Designing a minibinder against a Streptomyces killer toxin-like beta/gamma crystallin domain-containing protein

The target was a killer toxin-like beta/gamma crystallin domain-containing protein from an unclassified Streptomyces.

Target sequence: MKIRRGVRTTVAALALAGGLTLATSGVAQAAVLPVDQQTCQERNDFLTFTGVNGVDRICYATDGNPGDWRGDIWHVGQIWSGHNSGVLYFNEGTETGKSTPFGANQHFFCNDCRITGFHMD

Starting binder sequence: GKYVVEFDGNFEEFMKELKKYEKDPEILIELVEEFLKKYGKKPTEEEINKIMQYLAKKTNGMFAITD

Predicted complex (target, then binder):
Amino acid sequence: MKIRRGVRTTVAALALAGGLTLATSGVAQAAVLPVDQQTCQERNDFLTFTGVNGVDRICYATDGNPGDWRGDIWHVGQIWSGHNSGVLYFNEGTETGKSTPFGANQHFFCNDCRITGFHMD
Amino acid sequence: GKYVVEFDGNFEEFMKELKKYEKDPEILIELVEEFLKKYGKKPTEEEINKIMQYLAKKTNGMFAITD
Repeated sequence: MKIRRGVRTTVAALALAGGLTLATSGVAQAAVLPVDQQTCQERNDFLTFTGVNGVDRICYATDGNPGDWRGDIWHVGQIWSGHNSGVLYFNEGTETGKSTPFGANQHFFCNDCRITGFHMD
Repeated sequence: GKYVVEFDGNFEEFMKELKKYEKDPEILIELVEEFLKKYGKKPTEEEINKIMQYLAKKTNGMFAITD
């Protein structure tokens, strides 16, 4: 196991009392497909976003073709790539807005980050 | 490595040692890297997640684990 430092971010928001929940708004483009919650909870082959609360989970897959997603996923603490590769975009419009490539079977940790888009190969 | 922090199955003691370096992000990164290299799958998944969340929080960074 080794650690790769992806992109540095500066956290401006603190967790509120009662915990933060994963929140999303966005539009999948072309081949990016949201995965239903039951399947998302049961399998690990999807691009998976887990909230800082450790409970909320949102999953995406492709239909076999590359695709893009744009929008916002708030309060992310972990990202699991599953069997997918692509590029993550996070914290866009801030000083710490960056992108990082990902390959299959990668587990990312961030501190309450905002995912602003991703590309899936 | 440069810094010696042993894990004998006592997760709380390991975390106590990490916290001594919470003001030194580069040292924290190095300690966690050496820990994961040396102990791999000995800690539980939950314990690894806690370590990585602590690292992300104290360095305000994004870190990937591969393997």

All structures and binding outcomes described here were computed predictions, not measurements.

With M52F+F63Y installed, the binder was predicted to be inferior to the starting design, which remained the template (the best design so far). The mutations put an aromatic ring in the binder's third helix and added a hydroxyl to a ring on its strand. Neither design had a reliable placement on the target, so contacts could not explain the difference.

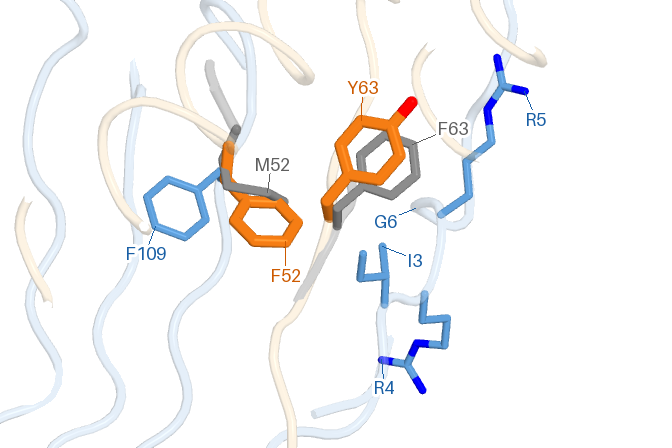
M52F+F63Y with target I3, R4, R5 and F109; old side chains are gray, new ones orange and target residues blue. The close-ups each come from a single predicted structure, whose polar contacts are dashed; the text counts only contacts that most of the models share.

The A64P mutant was predicted to bind less strongly than the template. There was again no dependable pose, but proline lacks the backbone NH used in strand pairing and may have suited the binder's strand poorly.

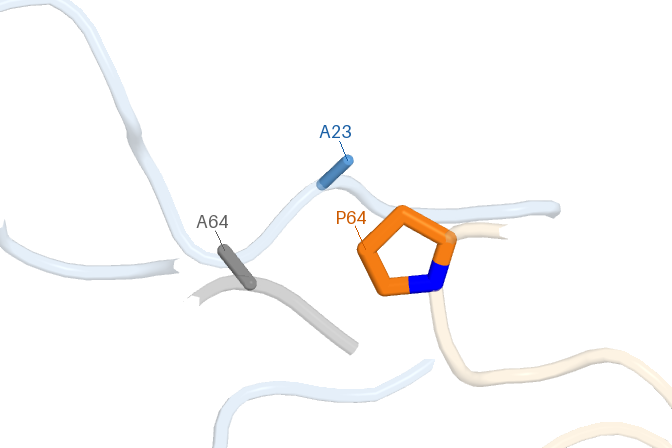
A64P with target A23, the old binder laid onto the new pose.

One would have expected K37M+T66W to bind about as tightly as the template. Adding hydrophobic side chains to the binder's second helix and strand left its placement unresolved, and neither mutation was kept.

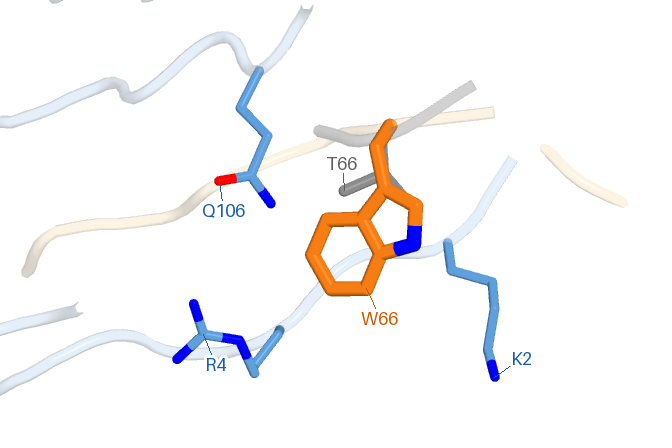
T66W with target K2, R4 and Q106.

Relative to the template, N60G+T66S was predicted to bind about the same. Trimming one side chain in a binder loop and another on its strand gave no trustworthy pose, and the template stayed as it was.

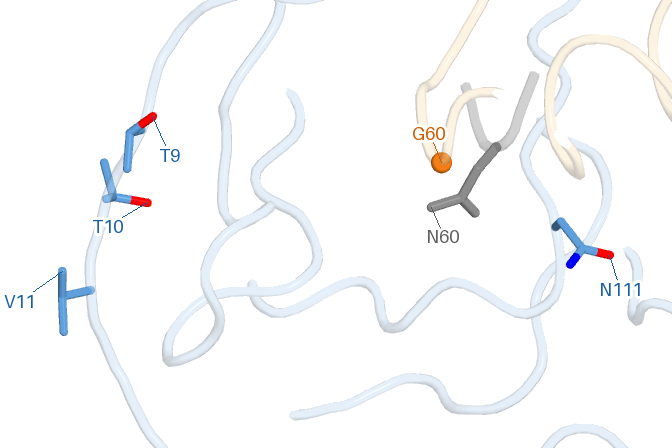
N60G with target T9, T10, V11 and N111.

V4D+G61M was a predicted improvement and became the template. The binder now had a defined pose, in which M61, in the loop before its strand, lay against target R5 and R8. Methionine can pack along the aliphatic part of an arginine, a contact that glycine has no side chain to make. Binder D4, also in a loop, made no consistent contact, although an indirect contribution could not be excluded.

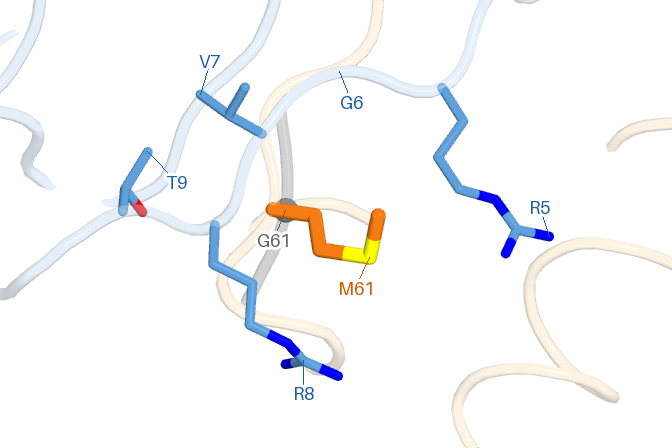
G61M with target R5 through T9.

With M61S installed, the binder was predicted to be inferior, and M61 was retained. The methionine had rested on target R5 and R8, and with serine the pose became uncertain again. This single mutation suggested that a long nonpolar side chain here helped to seat the binder at this stage.

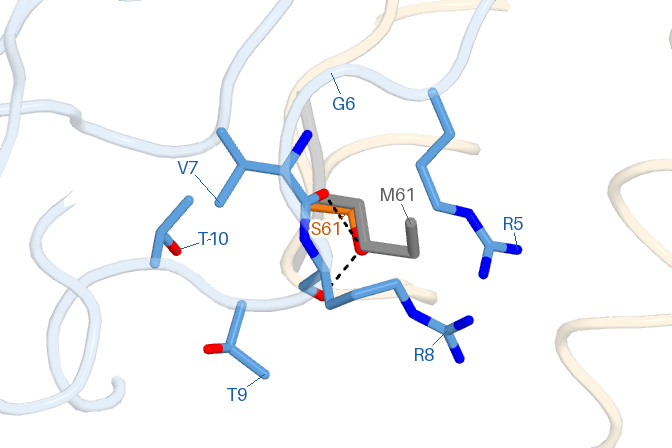
M61S with target R5 through T10.

The A56H+M62D mutant was predicted to bind far less strongly, and no reliable pose remained. In the template, A56 in the binder's third helix had touched target F109 and C110. Binder loop residue M62 had packed against target F90, F108 and C110 while its backbone hydrogen-bonded to G6 and V7. Histidine may have crowded the first site, and aspartate would have brought a charge into the hydrophobic second, but the two effects were not separated.

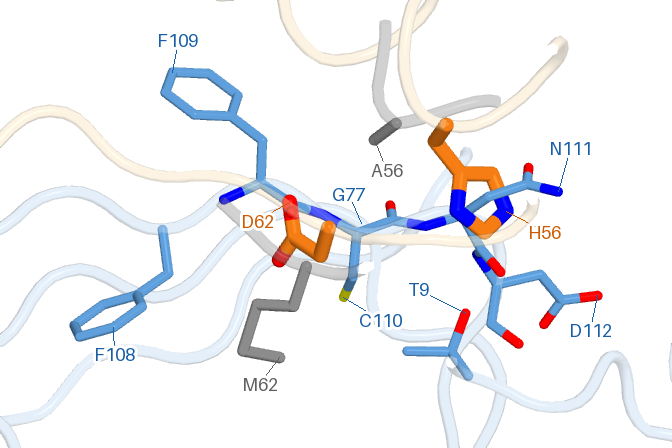
A56H+M62D with target F108, F109 and C110, the mutant laid onto the template's pose.

One would have expected K57N+M62S to bind far more weakly than the template. Binder K57, in the third helix, had leaned on target N111, and M62 had covered the patch formed by target F90, F108 and C110. The mutant could not be placed with confidence. Serine is uncharged, so this second setback involving position 62 hinted that losing hydrophobic bulk was enough, though K57N could also have contributed.

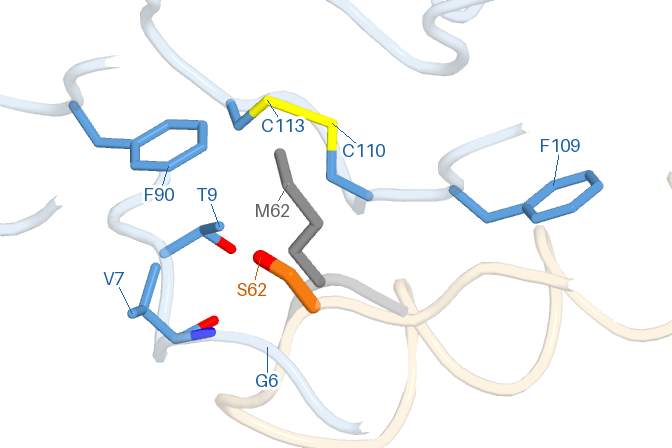
M62S with target F90, F109 and C110, the mutant laid onto the template's pose.

Relative to the template, E33L+K57E+N60S+A64I was predicted to bind far worse, and its pose was unresolved. Binder E33, in the second helix, had touched target I3, K57 had touched N111, and N60 had made hydrogen bonds to T9. Binder A64 had paired its backbone with target R4 and packed against R4 and F108. Isoleucine may have been too bulky there, but with four contacting residues changed, no single cause could be assigned.

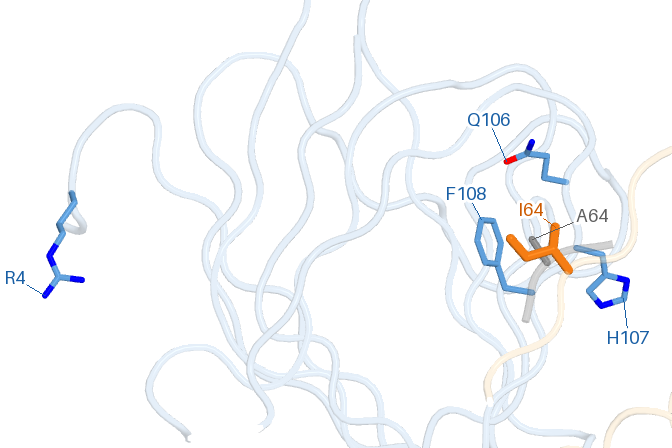
A64I with target R4, Q106, H107 and F108.

N49T+Q53M was a predicted improvement and was carried forward. Both positions, in the binder's third helix, had already packed on target F109 and still did, while M53 also reached target G77. Less polar side chains plausibly made a better cover for the phenyl ring, though neither mutation was tested alone. The gain came despite the loss of binder E33's contact with target I3, A56's contact with F109, and one hydrogen bond from N60 to the T9 backbone.

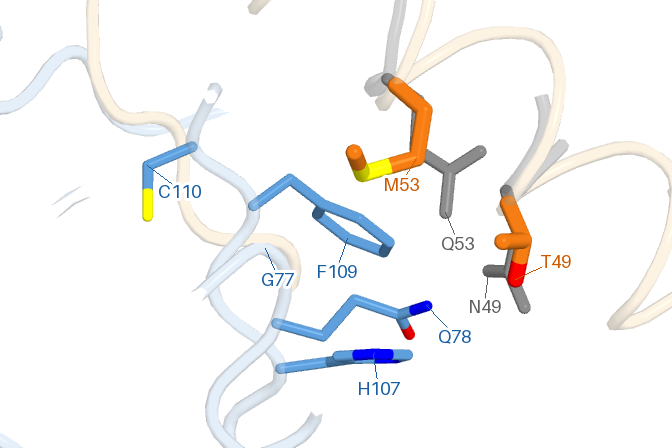
N49T+Q53M with target G77, Q78, H107 and F109.

With M52L+A56Q installed, the binder was predicted to be far inferior and no longer held a definite pose. In its third helix, M52 had packed on target I3 and F109, and A56 on C110. Like the earlier histidine, glutamine was larger and more polar than alanine, which suggested that position 56 had little room. Branched leucine might also have fitted less well than flexible methionine.

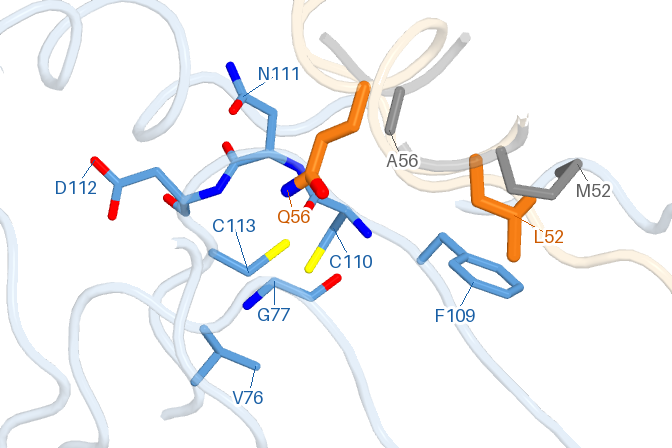
M52L+A56Q with target G77, F109, C110 and N111, the mutant laid onto the template's pose.

The A56H+A64S mutant was predicted to bind far less strongly, again without a dependable pose. Binder A56 had sat against target C110, and A64 had packed on F108 while pairing its backbone with R4. Both mutations put polar groups where a methyl had met a nonpolar surface. The result fitted a preference for alanine at 56, but serine at 64 may have shared the responsibility.

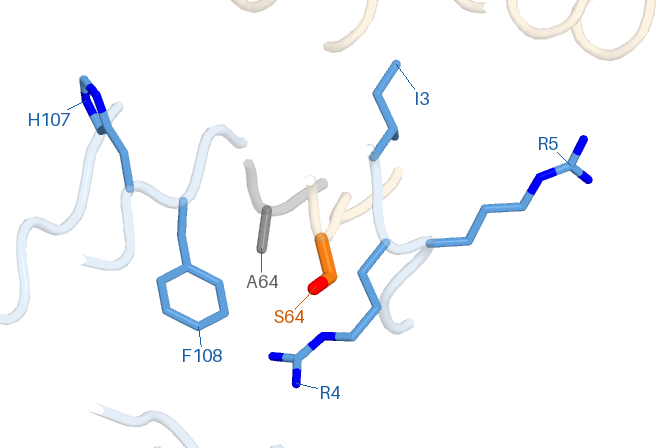
A64S with target R4, H107 and F108, the mutant laid onto the template's pose.

One would have expected N60L to bind more weakly than the template, and it was not kept. In the binder's loop, L60 preserved the backbone pairing with target T9 but lacked a further hydrogen bond that the N60 backbone had made to that residue. Binder T66 also lost its backbone pairing with target K2. Since these were main-chain bonds, leucine may have acted by shifting the loop and the adjoining strand.

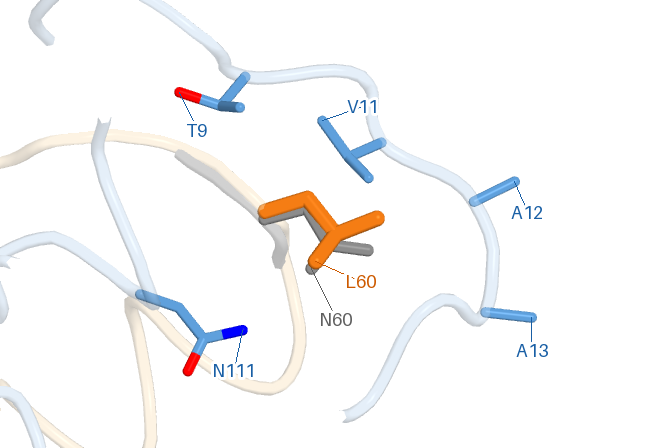
N60L with target T9, V11, A12 and N111.

Relative to the template, K37E was predicted to bind better, and it was adopted. Binder K37, in the second helix, had made no lasting contact, whereas E37 formed a backbone hydrogen bond with target M1. Packing on target I3 passed from binder V32 to E33 and I65. The charge reversal may have suited the target's basic N-terminal segment, but no salt bridge appeared to support that reading.

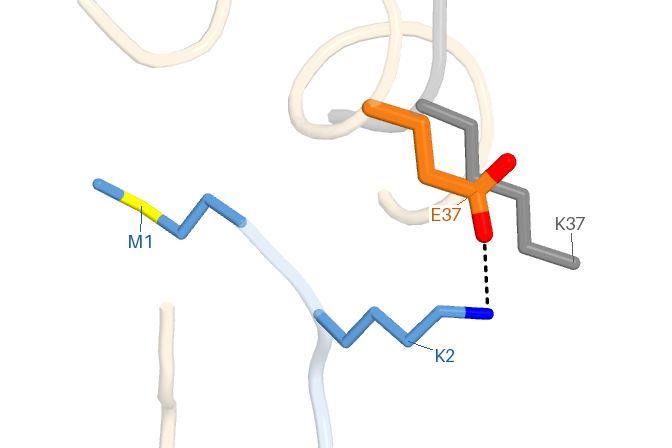
K37E with target M1 and K2.

K23N+P25K+T49V+D67Q was a predicted improvement and became the template. Binder positions 23 and 25, in a loop and the second helix, had no stable target contact before or after. V49 stayed on target F109, offering the ring a methyl in place of threonine's hydroxyl. At the binder's C-terminus, D67 had only grazed target M1, whereas Q67 paired its backbone with N105.

The contacts shifted elsewhere too. Binder A56 regained target F109, N60 exchanged its bonds to T9 for a hydrogen bond to N111, and E37 let go of M1. Closer engagement of the target's N105 to N111 stretch may have explained the gain, but no one mutation could be credited.

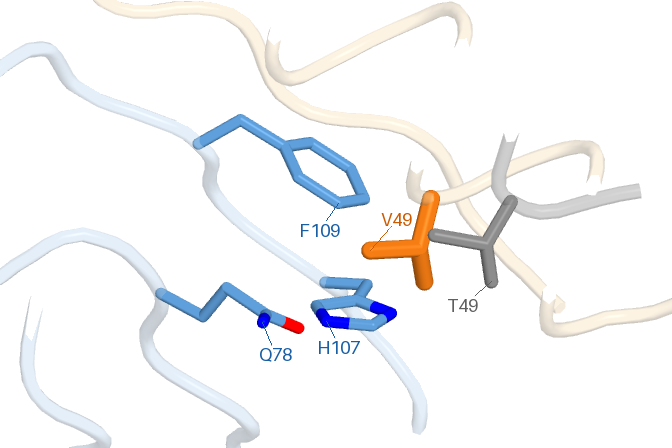
T49V with target Q78, H107 and F109.

With N60D+F63D installed, the binder was predicted to be far inferior, and its placement became uncertain. Binder N60 had hydrogen-bonded to target N111, and F63, on the strand, had paired its backbone with F109. Aspartate lacks asparagine's side-chain hydrogen bond donor and favors strands much less than phenylalanine does. Either change might have disrupted this edge of the interface.

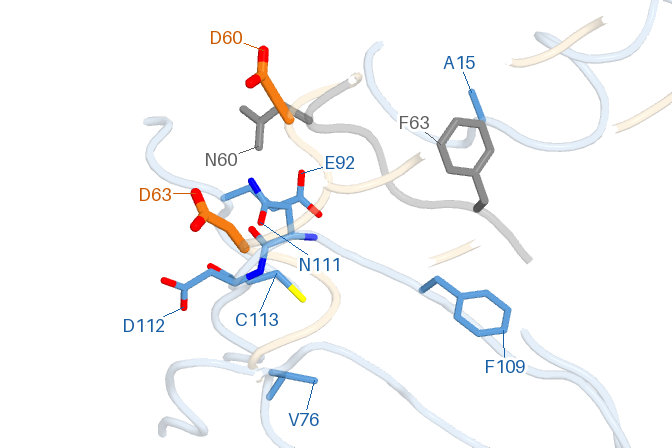
N60D+F63D with target F109, N111 and D112, the mutant laid onto the template's pose.

The F11V+K42E mutant was predicted to bind about as strongly as the template and was not adopted. Neither binder position, in the first helix and a loop respectively, held a contact with the target before or after. Binder T66 gained a contact with target Q106, without an evident benefit.

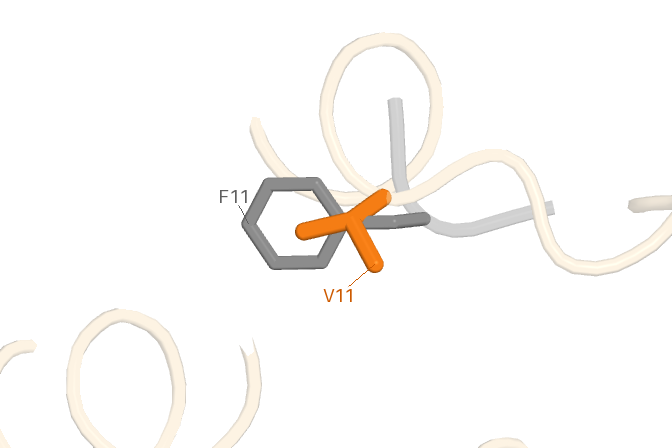
F11V, with no target residue close enough to be drawn.

The best design overall was therefore the template that combined V4D, K23N, P25K, K37E, N49V, Q53M, G61M and D67Q. It was predicted to bind far better than the starting design, with a confidently modelled interface.

Final binder sequence: GKYDVEFDGNFEEFMKELKKYENDKEILIELVEEFLEKYGKKPTEEEIVKIMMYLAKKTNMMFAITQ

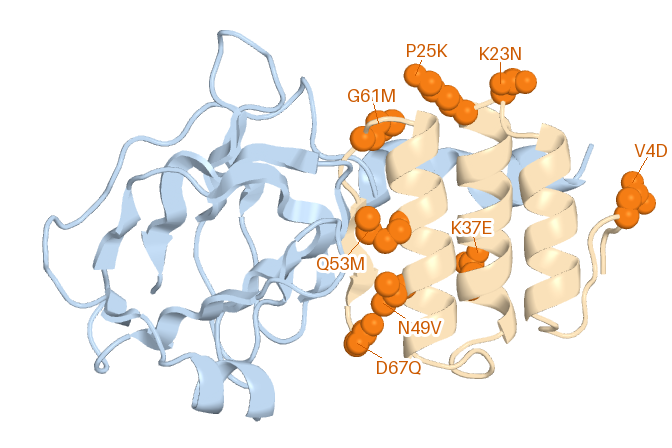
The final complex, with the target pale blue, the binder pale orange and side chains that differ from the start as orange spheres.

The predictions favored a binder that paired with the target's strand and covered the hydrophobic residues along it. Backbone hydrogen bonds joined binder F63, I65 and Q67 to target F109, H107 and N105, so this segment appeared to need strand-compatible residues. Target F109 was the center of the packing, covered by binder V49, M52, M53, A56 and I65, with M53 extending to G77. Nonpolar side chains were favored around that ring. Binder M62 supplied a long hydrophobic side chain for target F90, F108 and C110, small alanines at 56 and 64 fitted against C110 and F108, and N60 provided a polar partner for N111.

The predictions argued against larger or polar residues at binder positions 56 and 64, proline or aspartate in the strand, short polar residues at 61 and 62, and leucine at 60. Only A64P, M61S and N60L were tested alone, so the other warnings rested on combined mutations. Contacts with the target's N-terminal segment, including those of binder M61 and E37, accompanied earlier gains but were absent from the final interface. The modelled evidence thus favored building on the target's N105 to N111 stretch and the hydrophobic surface around F108 and F109.